# A nanobody interface on a Klebsiella pneumoniae protein-tyrosine-phosphatase

## The starting design and its pose

The starting design was a 112-residue nanobody (VHH) that sat against a Klebsiella pneumoniae protein-tyrosine-phosphatase, using both its CDR loops and its framework. All structures and binding effects were predicted by computation, and none was measured experimentally.

Target sequence: MFESILVVCTGNICRSPIGERYMRSVLPNKKIDSAGTGALIDHEADAQAKKIAKMNGLSLEGHLGRQLTPAMARQYDLILVMERIHLEQIGRIAPEVRGKTMLFGHWLNQKDIPDPYKKSDEAFAEVYKLIHQAGQQWLNKLGK

Starting nanobody sequence: EVQLVESGGGLVQAGGSLRLSCVASGITLRKNIMAWYRQPPGNERDWVATIYISMITYADSVKGRFTVSRDNAKNTLYLQMNSLEPEDTATYYCWDNRSDIWGQGTLVTVSS

In silico complex, binder last:
């Protein structure tokens, strides 16, 4: 049974904080964190990300961006990335963990979850919806 | 106590097939993340495929040619390699995520 999950996007301010906090809310007994492949280190979650998450009952307060490193990646049983490009980036940053790295959207027909950064509130709402749907699928697989 | 033992490697001509086996002892493979990696001569170890429950994913370079399967009763992971190319020449390793244990590897040589 998995005990730890790392959620990864590029900046660690829009997508992966939502994924982290959602997964943490439904799997409270597991270590669930997030990081970025090119992180905005020590930045709070994006204001639009915080807004859409809060509208859906999910707090991103207290989130600070952090950079993915090989040592960090090795601490987690499962790594969930937002896009196929992140799979490539993980393969360069920490090739030893590529085999435990999977798309967050795997169970949604292997869908990339697009970057909403600097886009409309509607783009953030769609990304939230995708993360929520993908996260529910992961809950079903991990909870069994 | 945990061991992973790969077998089934050998010399094969391009276009041929091989089936690799990875037999596990000291662990149960049932719900573990397991992966195949390969290390071509003089190169770094590359990811080949991962299996987790019903999820199986492949590196782009092997999609459509390689198939992973698992026999839980035999505690064995398989890699069926078809349409082999000289670029597939490597030592193949299986890896268990939970134990972070690697097998000792089995050499596959594909001649043209």
């Amino acid at each position: 049974m998995f005990e730890s999950i790392l959620v990864v996007c590029t900046g660690n301010i829009c997508r992966s904080p939502i994924g982290e906090r959602y997964m943490r809310s439904v799997l409270p007994n597991k270590k669930i964190d997030s990081a970025g492949t090119g992180a905005l280190i020590d930045h709070e979650a994006d204001a639009q990300a915080k807004k859409i998450a809060k509208m859906n009952g999910l707090s991103l307060e207290g989130h600070l961006g952090r950079q993915l490193t090989p040592a960090m990646a090795r601490q987690y049983d499962l790594i969930l990335v937002m896009e196929r490009i992140h799979l490539e980036q993980i393969g360069r940053i920490a090739p030893e963990v590529r085999g435990k790295t999977m798309l967050f959207g795997h169970w949604l027909n292997q869908k990339d979850i697009p970057d909403p950064y600097k886009k409309s509130d509607e783009a953030f709402a769609e990304v939230y919806k995708l993360i929520h749907q993908a996260g529910q699928q992961w809950l079903n697989k991990l909870g069994k | 106590e945990v061991q992973l033992v790969e077998s089934g490697g050998g010399l094969v001509q391009a276009g041929g097939s091989l089936r690799l086996s990875c037999v596990a002892s000291g662990i149960t493979l049932r719900k573990n993340i397991m992966a195949w990696y390969r290390q071509p001569p003089g190169n770094e170890r590359d990811w080949v495929a991962t299996i987790y429950i019903s999820m199986i994913t492949y590196a782009d370079s092997v999609k459509g040619r390689f198939t992973v399967s698992r026999d839980n009763a035999k505690n064995t992971l398989y890699l069926q390699m078809n349409s082999l190319e000289p670029e597939d020449t490597a030592t193949y390793y299986c890896w268990d995520n939970r134990s972070d244990i690697w097998g000792q590897g089995t050499l596959v040589t594909v001649s043209s």

Numbering runs sequentially along each chain rather than by an antibody scheme.

The nanobody's Ile33 (CDR1) and Tyr52 (CDR2) lay against target Phe2 and Met102, while Met55 (CDR2) covered target Met102, His106 and Trp107. Nanobody Tyr37, Trp47, Thr50 and Trp95 surrounded the target's Gly99 loop, with Tyr37 and Thr50 hydrogen-bonding to its backbone. In CDR3, Asn97 bonded to the backbone of target Asp77. Framework Lys63 sat near a like charge, target Arg84.

## CDR2 and neighbouring CDR1

In round 1, predicted affinity after p.Thr57Ser was greatly reduced. The nanobody's Thr57, in CDR2, had only grazed target His106, yet the serine variant could not be placed reliably on the target. So light a contact did not explain the loss, and the starting sequence remained the working design.

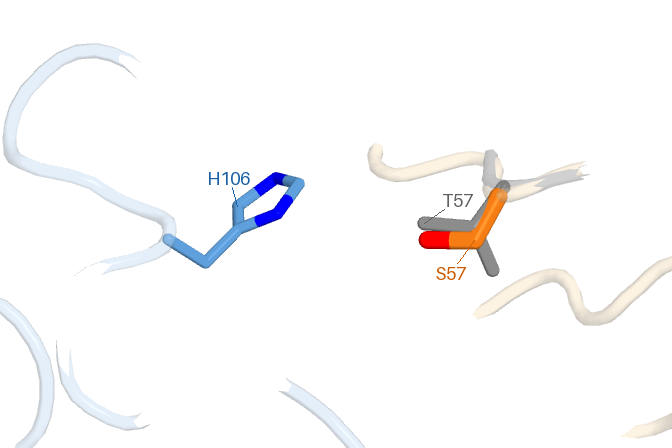
p.Thr57Ser near target His106, overlaid on the earlier pose, with the old side chain gray, the new one orange and target residues blue. Dashes in these pictures mark polar contacts in a single prediction; some don't hold up in repeat predictions, and the text doesn't count them.

In round 2, owing to p.Tyr52Gln, the modelled complex weakened sharply. The tyrosine ring had rested on target Phe2 and Met102, and with glutamine no dependable binding mode emerged. A flexible polar amide was probably a poor substitute for a broad ring on this nonpolar surface.

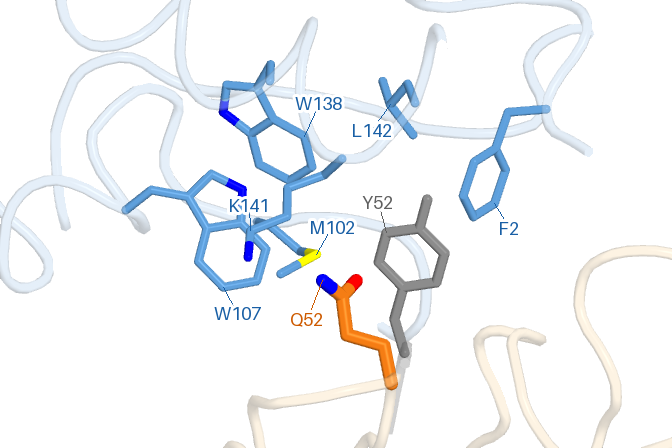
p.Tyr52Gln with target Phe2, Met102, Trp138 and Leu142.

In round 3, p.Arg30Ser, p.Lys31Thr and p.Thr57Asn together greatly weakened predicted binding, leaving the pose uncertain. Neither CDR1 residue had held a stable contact, and Thr57 had been marginal, so the contacts offered no clear cause.

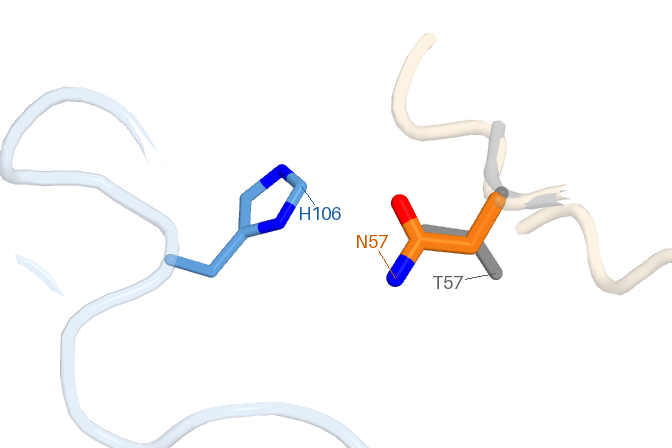
p.Thr57Asn near target His106, overlaid on the earlier pose.

In round 4, computed affinity after p.Thr50Tyr, p.Tyr52Arg and p.Ser54Asn was far lower, with no convincing placement. Thr50 had fitted against target Gly99 and bonded to its backbone, whereas Ser54 had only brushed target Trp107. A bulky tyrosine may have crowded the Gly99 loop, or arginine may have brought charge onto the nonpolar patch, but these effects could not be separated.

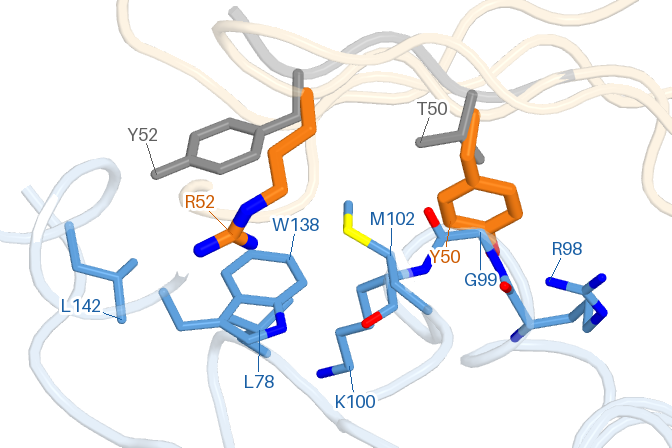
p.Thr50Tyr and p.Tyr52Arg, overlaid on the earlier pose, with target Gly99, Lys100 and Met102.

In round 5, with p.Tyr52His and p.Thr57Gly, the predicted complex became much weaker and its geometry unreliable. Histidine offered target Phe2 and Met102 a smaller, more polar ring, and glycine may have loosened CDR2. Either could have contributed.

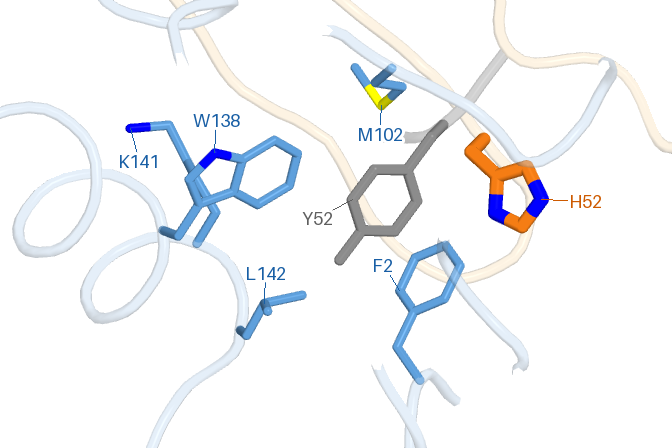
p.Tyr52His with target Phe2, Met102 and Trp138.

In round 6, p.Lys31Asp severely weakened modelled binding. The nanobody's Lys31 had no persistent partner, yet reversing its charge left the pose unresolved. The contacts did not account for this, and the working design was still the starting sequence.

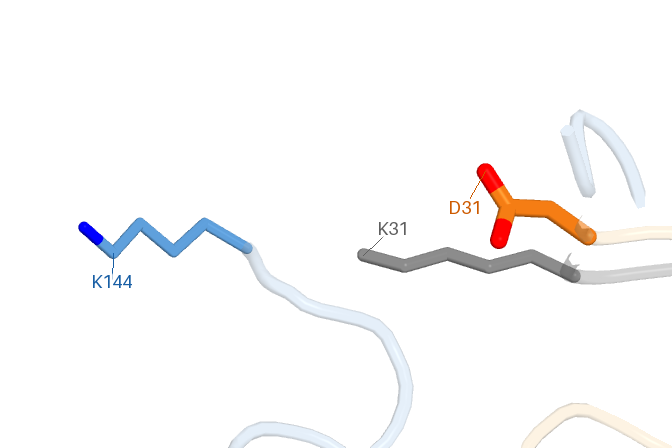
p.Lys31Asp with target Lys144.

## Position 57 and the surrounding loops

In round 7, predicted affinity after p.Thr57Gln was improved. Where threonine had merely skimmed target His106, glutamine formed a hydrogen bond to the backbone of target Thr101, in a strand. Its longer side chain apparently carried a polar group to a partner that threonine could not reach. This variant became the working design.

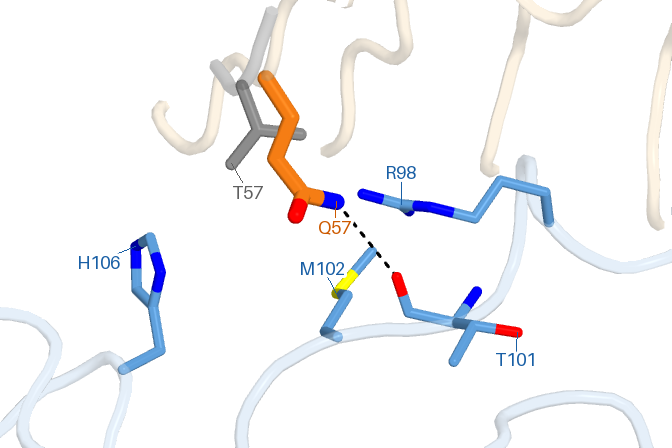
p.Thr57Gln with target Thr101, Met102 and His106.

In round 8, owing to p.Tyr52Met and p.Gln57Leu, the modelled complex weakened greatly and had no trustworthy pose. Leucine's side chain could not supply the bond to target Thr101, and methionine removed the ring from target Phe2 and Met102. Both were plausible causes.

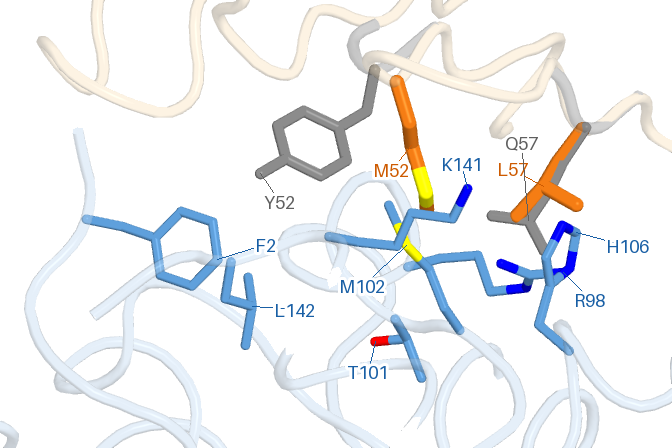
p.Tyr52Met and p.Gln57Leu, overlaid on the earlier pose, with target Phe2, Thr101 and Met102.

In round 9, p.Arg30Ser, p.Ser54Asp and p.Gln57Asn strongly impaired predicted binding, and the placement became doubtful. Asparagine kept the amide but was one methylene shorter, perhaps too short to reach target Thr101. Arg30 and Ser54 had made little or no contact, although their replacement could not be excluded as a cause.

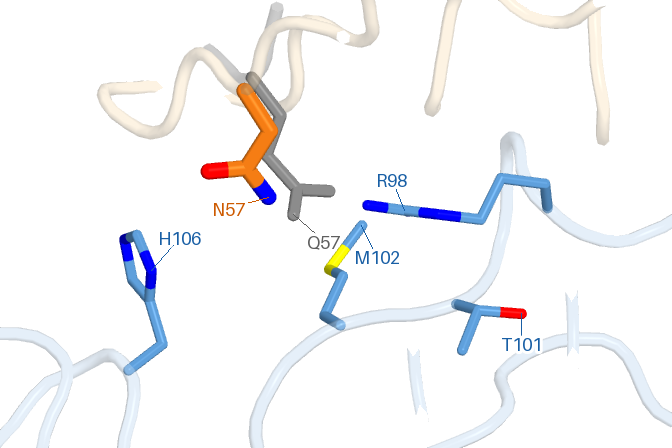
p.Gln57Asn with target Thr101 and His106.

In round 10, computed affinity after p.Ile33Pro, p.Ser54Leu and p.Asn97Asp was greatly reduced, without a reliable pose. In the working design, Ile33 had leaned on target Lys100 and Met102, and Asn97 had touched Lys100 and bonded to the backbone of target Asp77. Proline may have distorted CDR1, while aspartate removed a hydrogen-bond donor and put negative charge near Asp77. Neither these changes nor the one at lightly engaged Ser54 was tested alone.

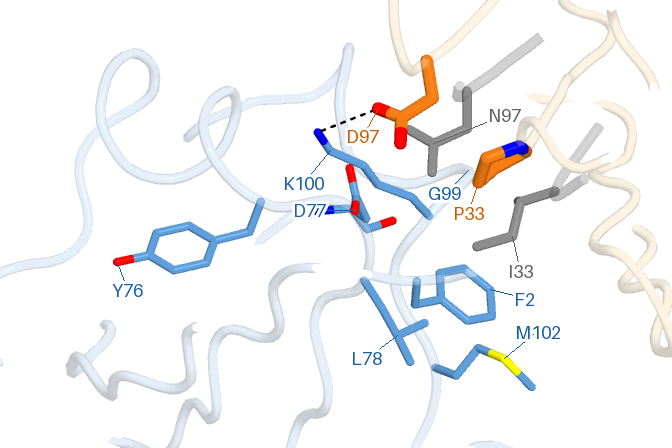
p.Ile33Pro and p.Asn97Asp with target Asp77, Lys100 and Met102.

## CDR2 on the hydrophobic patch

In round 11, owing to p.Met55Thr, the predicted complex weakened severely and could not be positioned with confidence. The nanobody's Met55 had spanned target Met102, His106, Trp107 and, in this design, Trp138. Short, polar threonine probably could not fill that largely aromatic site. The round 7 variant remained the working design.

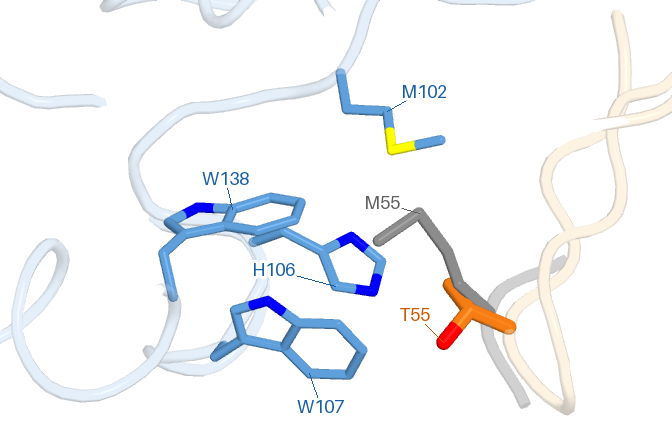
p.Met55Thr, overlaid on the earlier pose, with target Met102, His106, Trp107 and Trp138.

In round 12, p.Tyr52Phe and p.Ile53Leu together improved predicted binding. Phe52 kept tyrosine's contacts with target Phe2 and Met102 and added Trp138 and Leu142, in a helix. Leu53 lay against target Lys141, where isoleucine had found no lasting partner. Losing the hydroxyl may have let the ring settle further into the nonpolar patch, but the gain belonged to the pair, and both were carried forward.

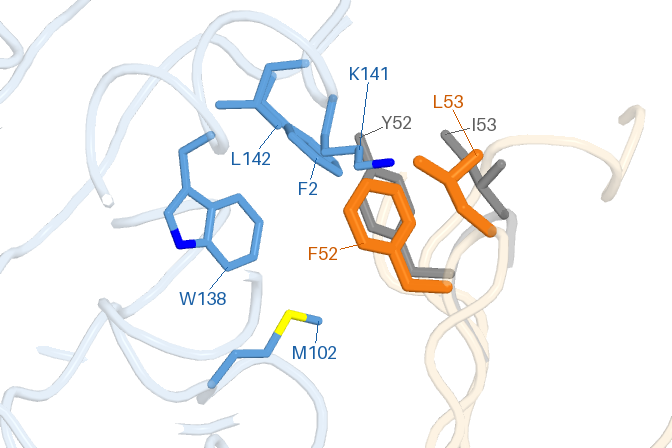
p.Tyr52Phe and p.Ile53Leu with target Phe2, Met102, Trp138, Lys141 and Leu142.

In round 13, modelled affinity after p.Ser54Glu, p.Met55Leu and p.Arg98Lys was higher. Serine had scarcely reached target Trp107, whereas Glu54 rested on it and formed a salt bridge with target Lys141. Leu55 retained target Met102, His106 and Trp107 and also met Trp138, which methionine had not contacted in the round 12 design. The nanobody's CDR3 Lys98, like the arginine before it, only grazed target Met1. The salt bridge and hydrophobic fit were the likeliest contributors, though neither was isolated. All three changes entered the working design.

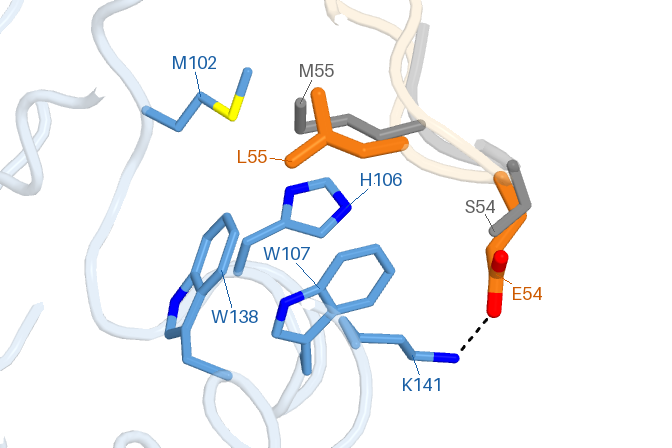
p.Met55Leu and p.Ser54Glu with target Met102, His106, Trp107, Trp138 and Lys141.

In round 14, with p.Phe52Gly and p.Leu55Tyr, the computed complex weakened drastically and lacked a credible pose. Glycine removed the side chain that had covered target Phe2, Met102, Trp138 and Leu142, and tyrosine may have been too large for leucine's site.

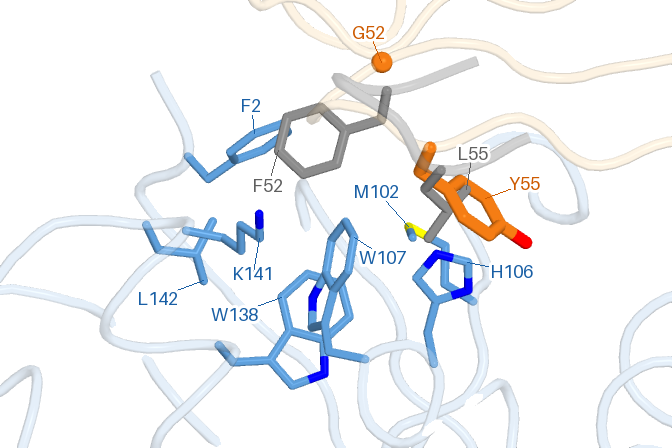
p.Leu55Tyr and p.Phe52Gly with target Phe2, Met102, Trp107 and Trp138.

In round 15, p.Lys31Gln, p.Phe52Met and p.Leu55Tyr greatly weakened predicted binding. In the working design, Lys31 had lain against target Lys144 and bonded to its backbone, but glutamine held no stable contact. Met52 kept target Phe2, Met102 and Trp138 but lost Leu142, and Tyr55 retained only Trp107. Elsewhere, the nanobody's Ile33 lost target Met102, and Glu54 lost both Trp107 and its salt bridge. These wider losses suggested that the loops had shifted, although no single change could be blamed.

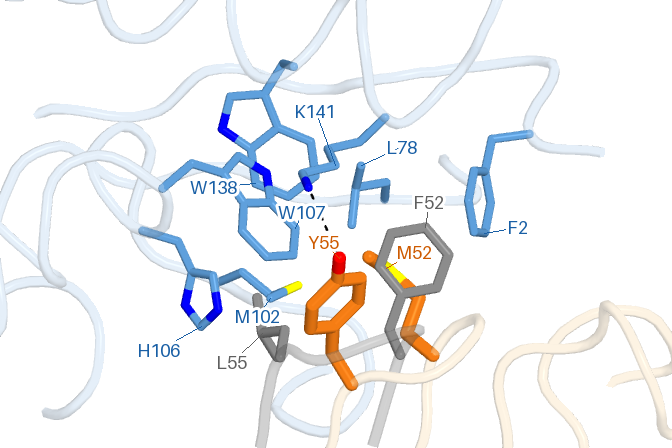
p.Phe52Met and p.Leu55Tyr with target Phe2, Met102, Trp107, Trp138 and Lys141.

## The resulting complex

The round 13 design was the best overall, with a confidently modelled interface and far better predicted binding than the start. It carried p.Tyr52Phe, p.Ile53Leu, p.Ser54Glu, p.Met55Leu, p.Thr57Gln and p.Arg98Lys.

Final nanobody sequence: EVQLVESGGGLVQAGGSLRLSCVASGITLRKNIMAWYRQPPGNERDWVATIFLELIQYADSVKGRFTVSRDNAKNTLYLQMNSLEPEDTATYYCWDNKSDIWGQGTLVTVSS

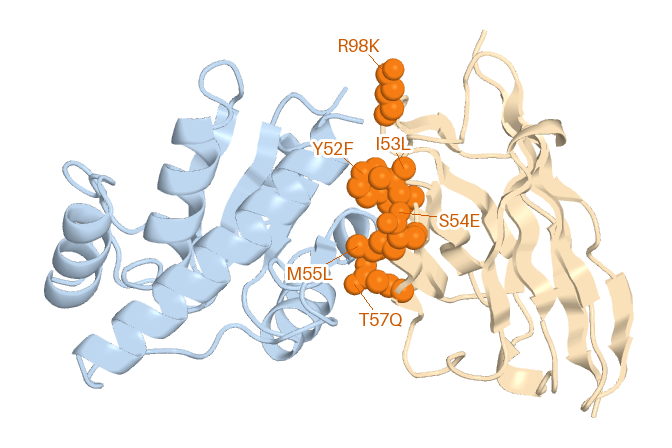
The whole final complex, with the target pale blue, the nanobody pale orange and side chains differing from the start as orange spheres.

## What the target wants from a binder

The predictions favored close hydrophobic coverage of the target patch around Phe2, Met102, Trp107, Trp138 and Leu142. That meant a nonpolar aromatic ring at nanobody position 52, leucine or methionine at 55, and Ile33 alongside. At the edges they favored long polar side chains: Gln57 for the backbone of target Thr101, and Glu54, beside Leu53, for target Lys141.

The best design also preserved nanobody Tyr37, Trp47, Thr50 and Trp95 around target Gly99, Asn97 at Asp77, and Lys31 at Lys144. Of these, only Lys31 was changed alone.

Single changes argued against glutamine at 52, threonine at 55, serine at 57 and aspartate at 31. With less certainty, combined changes argued against other replacements for the six-membered ring at 52, tyrosine at 50 or 55, and asparagine, glycine or leucine at 57.